A tyrosine on a helix of the ribosomal silencing factor RsfS, from Alphaproteobacteria, marks this binding site: the second and third helices of a 75-residue minibinder both close in on its ring.

Target sequence: MLNAQATEAASDVRPADHSDAGATANEIDPALVLETVQTVLDDNKAEDIVSFDLRNRTSVSDHMVICSGRSTTHVGALAEYMRQDLKKIGADIVAITGTGQGDWICVDANSVVVHIFRPEVRAYYQLEKMWDPKFDVNANANAA

Starting binder: SSEEFKAFLKKFFKMLKRFKGPDKRLIEIAKQMLEVFFRRALRRAAGTDDPKEIDKIFETYLDFANKILERFKSN

Co-folded model of the target and the binder:
Amino acid sequence: MLNAQATEAASDVRPADHSDAGATANEIDPALVLETVQTVLDDNKAEDIVSFDLRNRTSVSDHMVICSGRSTTHVGALAEYMRQDLKKIGADIVAITGTGQGDWICVDANSVVVHIFRPEVRAYYQLEKMWDPKFDVNANANAA
Amino acid sequence: SSEEFKAFLKKFFKMLKRFKGPDKRLIEIAKQMLEVFFRRALRRAAGTDDPKEIDKIFETYLDFANKILERFKSN
């Protein structure tokens, strides 16, 4: 399928920006990773933080966190602070991906995937609705 | 399945060739999101031998990818 099949993830051992060989021997508890992510985002004033538990869907992610930054610089700063704190707990940072414009950055910490958006980009994609229709139900269901 | 995924990629690249809207930034973001999600799907599929679990992983990816593509259908 892309001809590569099974990516041979092992040969792609270049996680994101660094390889901390000692820290990647075992998966860090996803709950600790999630807590670290949420704490970093809250401490650094990320806006509209939403978390989804996707474990029951056999999806490609155990947890997904979505938030907004006030500026392209803030989006970048949030990603960098998150990288630093995840490294401190030994989490596996698989990749940090973005366009270089600060309009969106995705931090893939293996068990938790974090999307950091500028608000206008977030509004366009509405990932919350795509991945968890329950979010829509909570937003306007049963106004009674 | 591998064949459904292959069909999706062909559709995705065809859509990208047609789309020339003013928001190339949004297209680039979509490409990067789909790549992240795909690489995650591959990594999870490589971590299991259960064919049913592998199928569900790629079904989830395909559902997400199709919803992203629907954002870019003309208008």

That tyrosine is the target's Y125. The binder's helix 2 runs from it across the target's strands, past W104 and D108, to a loop bearing V60. Helix 3 lies against the target's Y124, M130 and W131, while helix 1 stays out of the interface. All structures and effects here are computed rather than measured, each effect coming from a comparison of predicted interfaces. Every variant is made from the incumbent, the best design so far, and judged against it.

## Variant 1: L9W+L42P+I57Y

The predicted effect of L9W+L42P+I57Y is strongly negative. Binder positions 9 and 42 have no stable target contact before or after. In helix 3, I57 only grazes the target's V60, whereas Y57 rests against its S59. These contacts do not explain the loss. Proline may disrupt helix 2, or tryptophan may crowd the fold, but neither is tested alone.

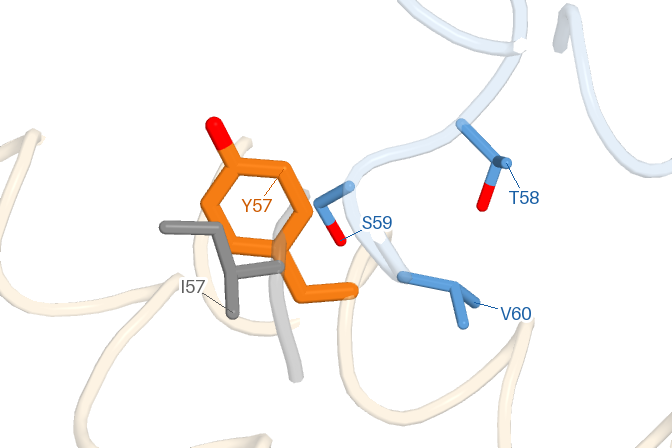
I57Y beside the target's T58, S59 and V60, with the old side chain gray, the new one orange and target residues blue. Here and below, any dashes link polar atoms that lie close in one sampled model; a bond that most other predictions lack is treated as absent in the text.

## Variant 2: Q32G

Q32G has a neutral predicted effect and is not kept. The glutamine in helix 2 lies against the target's T97 and W104, which glycine scarcely reaches. That packing appears to contribute little.

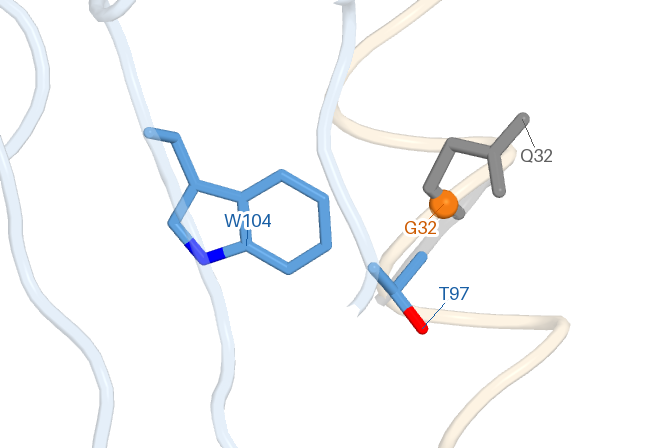
Q32G with the target's T97 and W104.

## Variant 3: K56I

For K56I, the predicted effect is negligible. Neither lysine nor isoleucine at this helix 3 position engages the target consistently, so removing the charge presumably matters little to the interface.

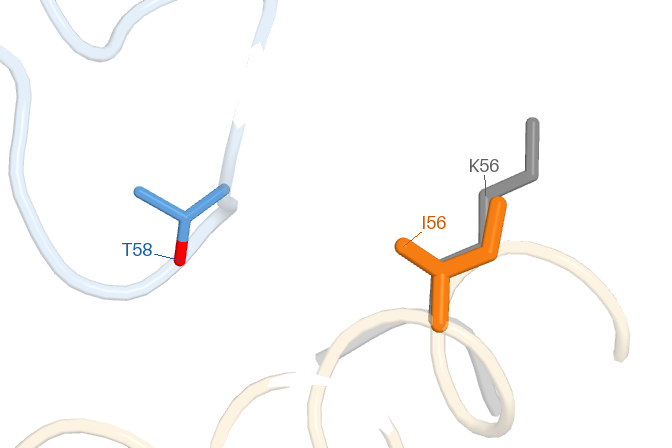
K56I shown with the target's T58.

## Variant 4: E28A+A41Q+R43F

Together, E28A+A41Q+R43F have a large negative predicted effect. In the incumbent's helix 2, E28 lies against the target's T99, A41 brushes its V60, and R43 skims its V94 and N110. The variant cannot be placed reliably, so its contacts are unknown. Glutamine might be too bulky beside the V60 loop, though any of the mutations could be responsible.

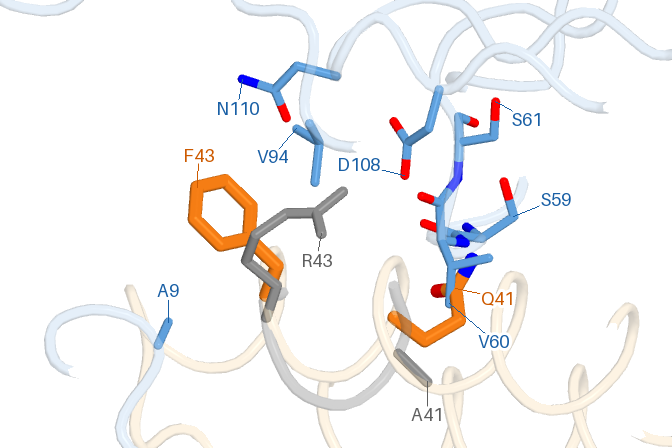
R43F and A41Q, overlaid on the earlier design's pose, near the target's V60, V94, D108 and N110.

## Variant 5: R71A

R71A is neutral in its predicted effect. Alanine in helix 3 still touches the target's Y124 and Y125, although the hydrogen bond from its backbone to Y124 disappears, as does the salt bridge between binder R44 and target D62. Neither interaction seems essential.

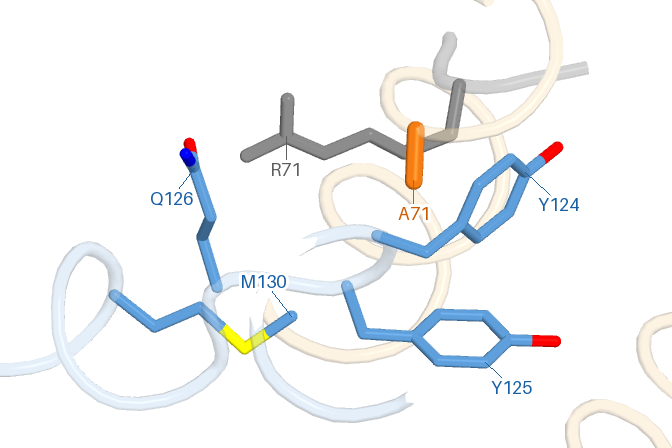
R71A among the target's Y124, Y125, Q126 and M130.

## Variant 6: R39K

With R39K, there is essentially no predicted effect. The exchange preserves the positive charge at a helix 2 position where neither side chain holds a lasting contact with the target.

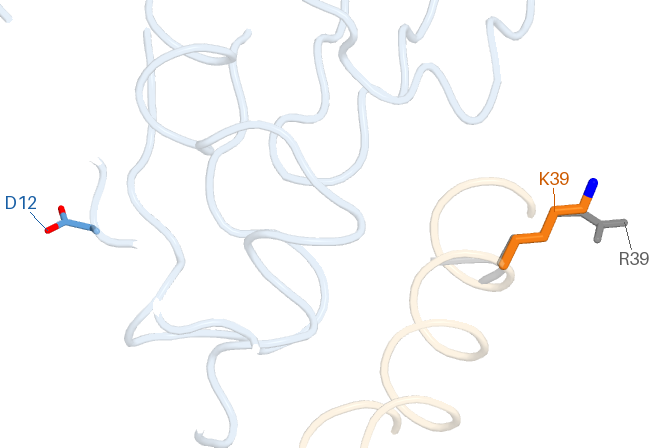
R39K shown with the target's D12.

## Variant 7: I29Y+F38L

I29Y+F38L gives a strongly negative predicted effect. The binder's I29 nestles among the target's D103, W104, V121 and Y125, whereas binder F38 has no regular partner there. No dependable pose emerges for the variant. A tyrosine ring may be too large for this mostly hydrophobic pocket, although F38L could also unsettle the binder's fold.

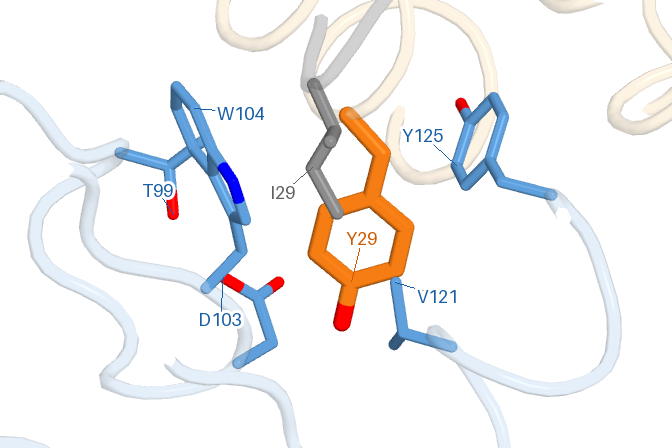
I29Y, overlaid on the earlier design's pose, among the target's D103, W104, V121 and Y125.

## Variant 8: F64I

The predicted effect of F64I is neutral. Phenylalanine in helix 3 meets the target's L127, M130 and W131, and isoleucine gives up only L127. The patch apparently accepts an aliphatic side chain about as well as a ring. The incumbent keeps F64.

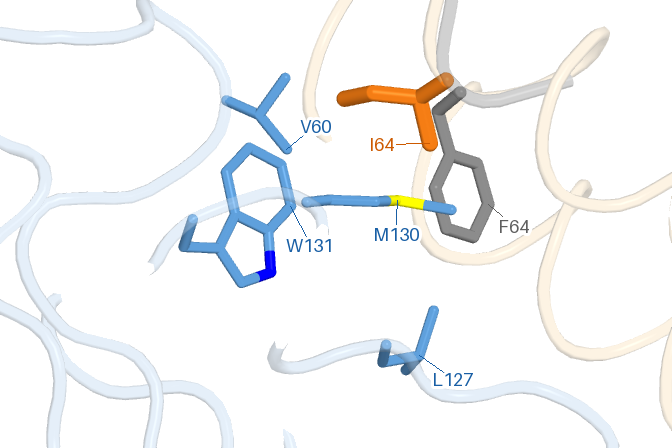
F64I with the target's V60, L127, M130 and W131.

## Variant 9: I29G+R44M

For I29G+R44M, the predicted effect is negative by a wide margin. Glycine removes the side chain that fills the pocket by the target's W104 and V121. Methionine replaces an arginine that lies along the target's S59 and V60 and pairs with its D62. The new pose is uncertain, but variant 5 loses that salt bridge without evident cost, which tentatively points to the emptied pocket.

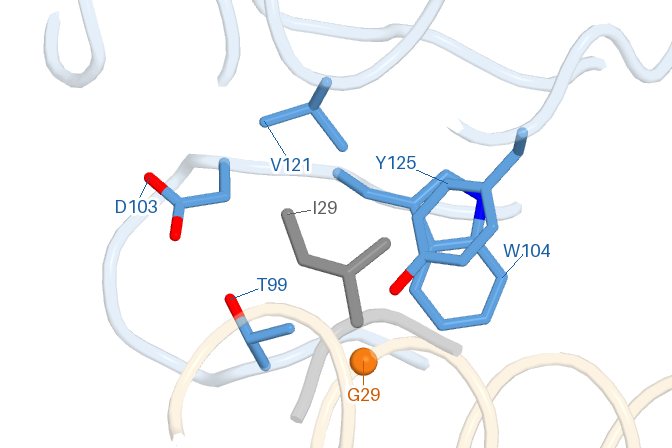
I29G among the target's D103, W104, V121 and Y125.

## Variant 10: K67A

K67A has no appreciable predicted effect. Alanine touches the target's M130 as lysine does, suggesting that this helix 3 contact needs neither a long side chain nor a charge.

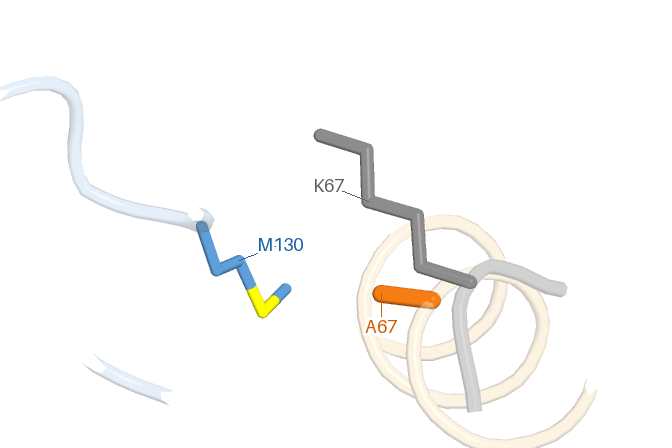
K67A beside the target's M130.

## Variant 11: L26M+I29K+K56S

The combination L26M+I29K+K56S has a sharply negative predicted effect. In the incumbent, L26 leans on the target's Y124 and Y125, I29 fills the adjoining pocket, and K56 stands clear. The variant's placement is unreliable. Burying lysine's charge at position 29 is a plausible cost, even with the target's D103 nearby. Every variant altering I29 so far fares badly, though each carries other mutations.

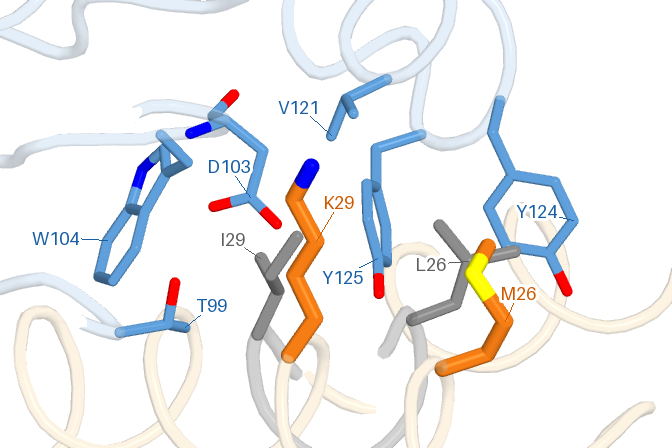
I29K and L26M, overlaid on the earlier design's pose, with the target's D103, W104, V121, Y124 and Y125.

## Variant 12: S2E+K6Y+M33L

With S2E+K6Y+M33L, the predicted effect is negative, and the starting design remains the incumbent. The helix 1 positions stay out of the interface. Binder M33 reaches the target's W104, F117, Y125 and L127, but leucine loses F117 and L127. Binder R25 also stops packing against target D103. Methionine's long, flexible chain probably reaches where a branched one cannot, although M33L is not isolated.

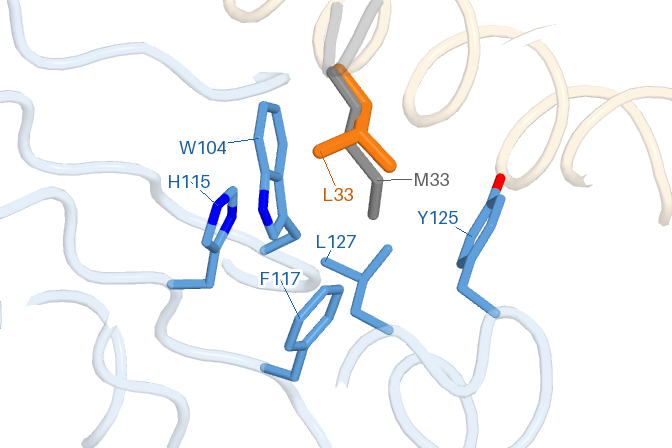
M33L with the target's W104, F117, Y125 and L127.

## Variant 13: F37Y+Y61H

F37Y+Y61H has a positive predicted effect and becomes the incumbent. Binder F37 touches the target's V60 and W131. Tyrosine keeps V60 and trades W131 for the target's H115, with which it both packs and forms a hydrogen bond. In helix 3, H61 settles against V60, where Y61 has no stable contact.

The pose also shifts. Binder R43 gains a salt bridge to target D92 and binder F64 reaches V60, while binder R44 lets go of the target's V60 and D62. A hydroxyl suits a histidine partner and may explain the gain, but its share cannot be separated from Y61H or the shift.

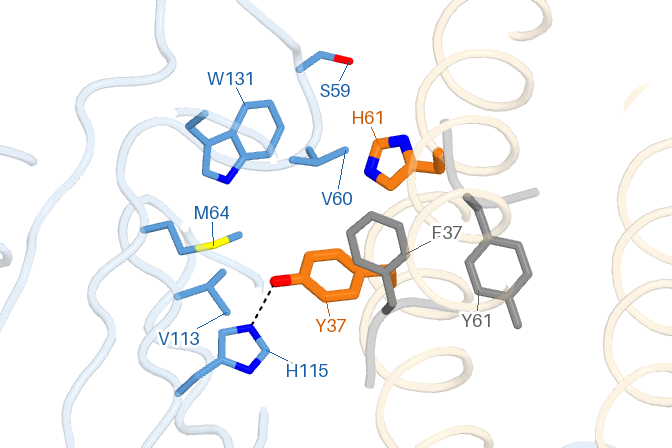
F37Y and Y61H with the target's V60, M64, H115 and W131.

## Variant 14: L26Y+E28L+R39L

The predicted effect of L26Y+E28L+R39L is positive, and all three mutations carry forward. In the incumbent, L26 packs against the target's Y124. Tyrosine extends that packing to V121 and Y125 and keeps the hydrogen bond from its backbone to Y125. Binder L28 meets target T99 as glutamate does, and position 39 stays free. Elsewhere, binder R71 and N75 gain hydrogen bonds to the target's backbone at Q126 and Y124, respectively. Broader coverage by the ring at position 26 is a plausible cause, though it is not tested alone.

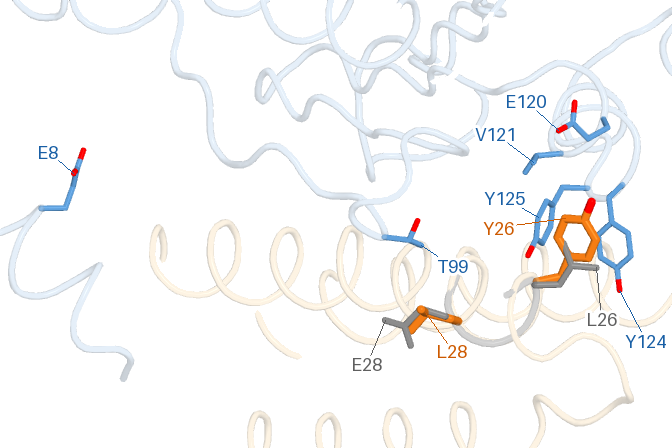
L26Y and E28L with the target's T99, V121, Y124 and Y125.

## Variant 15: M33V+R43Y

M33V+R43Y produces a large negative predicted effect. Valine retains the target's W104 but falls short of F117, Y125 and L127. Tyrosine at binder position 43 replaces the salt bridge to target D92 with a hydrogen bond, and the hydrogen bond to target N110 with packing. The shortened reach at position 33 echoes variant 12, although the lost charge at 43 may contribute.

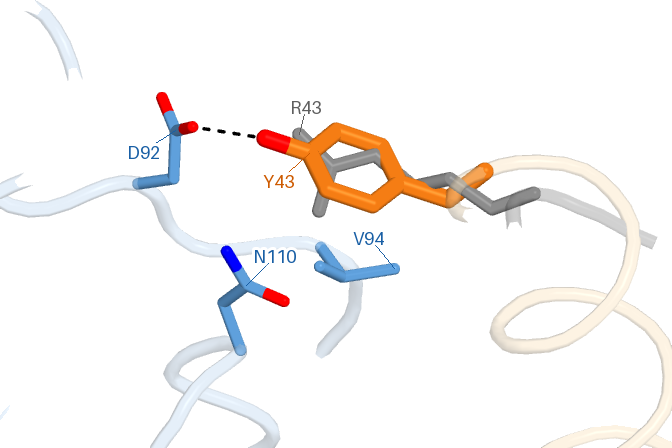
R43Y with the target's D92, V94 and N110.

## Variant 16: R40F

For R40F, the predicted effect is strongly negative. The binder's arginine forms a salt bridge with the target's D108 and hydrogen bonds to its backbone at V60 and N110. Phenylalanine lies against V60, D108 and V113 but makes none of those polar bonds. The ring probably covers a carboxylate and backbone carbonyls while leaving them without a partner.

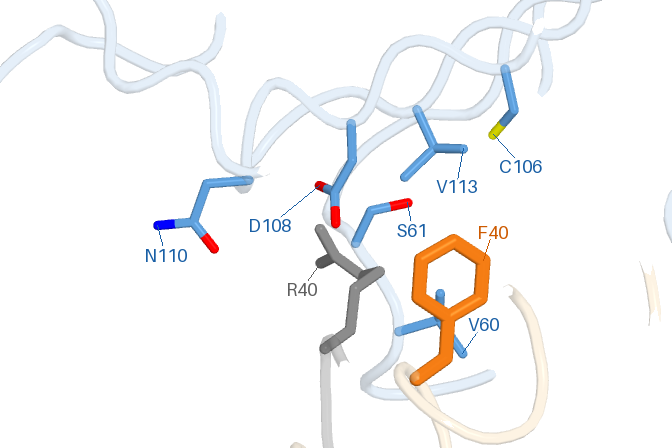
R40F among the target's V60, D108, N110 and V113.

## Variant 17: A30G

A30G is positive in its predicted effect and joins the incumbent. Alanine's methyl group touches the target's Y125. Glycine gives up that contact and keeps the hydrogen bond from its backbone to the same tyrosine. No new contact explains the gain. Although glycine usually destabilizes a helix, here it may leave the ring more room.

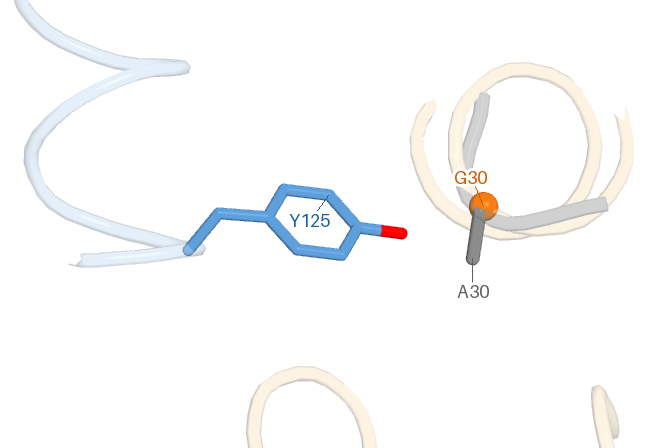
A30G beside the target's Y125.

## Variant 18: R40F

Made in the incumbent carrying G30, R40F again has a strongly negative predicted effect. The ring now rests on the target's C106, D108 and V113, while the salt bridge and the hydrogen bonds to the target's backbone vanish as before. The same result in two backgrounds suggests that packing cannot replace this polar network.

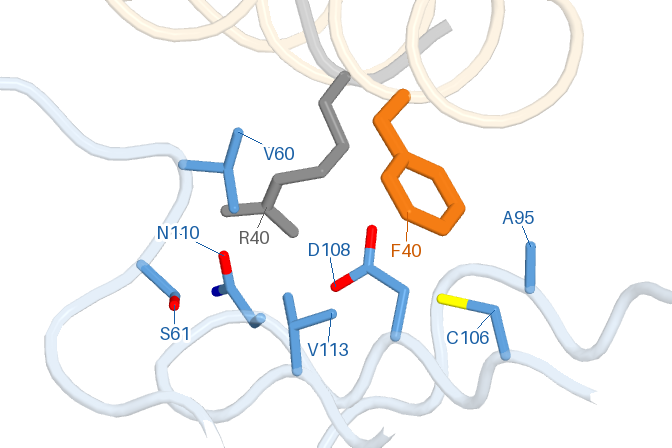
R40F with the target's V60, C106, D108, N110 and V113.

## The resulting design

The best design overall is variant 17, which carries L26Y+E28L+A30G+F37Y+R39L+Y61H. Relative to the start, the predicted effect is strongly positive, and the interface is modelled with confidence.

Final binder: SSEEFKAFLKKFFKMLKRFKGPDKRYILIGKQMLEVYFLRALRRAAGTDDPKEIDKIFETHLDFANKILERFKSN

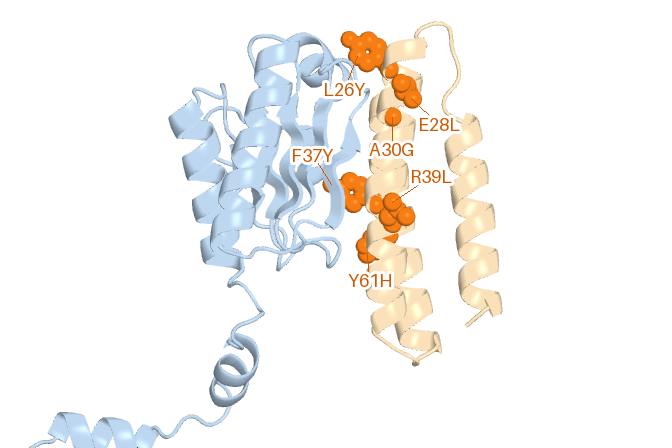
The whole final complex, with the target pale blue, the binder pale orange and the side chains that differ from the start as orange spheres.

## What RsfS asks of a binder

The predictions favor an interface carried mainly by the binder's helix 2. The firmest evidence is for arginine at position 40, whose charge and hydrogen bond donors match the target's D108 and nearby backbone. Isoleucine at 29 and methionine at 33 appear to supply the hydrophobic fit around the target's W104 and Y125, although both are only ever mutated alongside other residues.

Next to the target's Y125, glycine is favored over alanine at binder position 30. The predictions also favor the combinations that place tyrosine at 26, across the target's V121, Y124 and Y125, and tyrosine at 37, bonded to its H115, with histidine at 61 against its V60.

Other binder positions are more forgiving. Position 64 accepts either phenylalanine or isoleucine, and single mutations at 32, 39, 56, 67 and 71 make little predicted difference. The clearest thing to avoid is phenylalanine in place of R40. With less certainty, the predictions also argue against a bulky, charged or absent side chain at 29, a shorter branched one at 33, an aromatic one at 43, and proline within helix 2.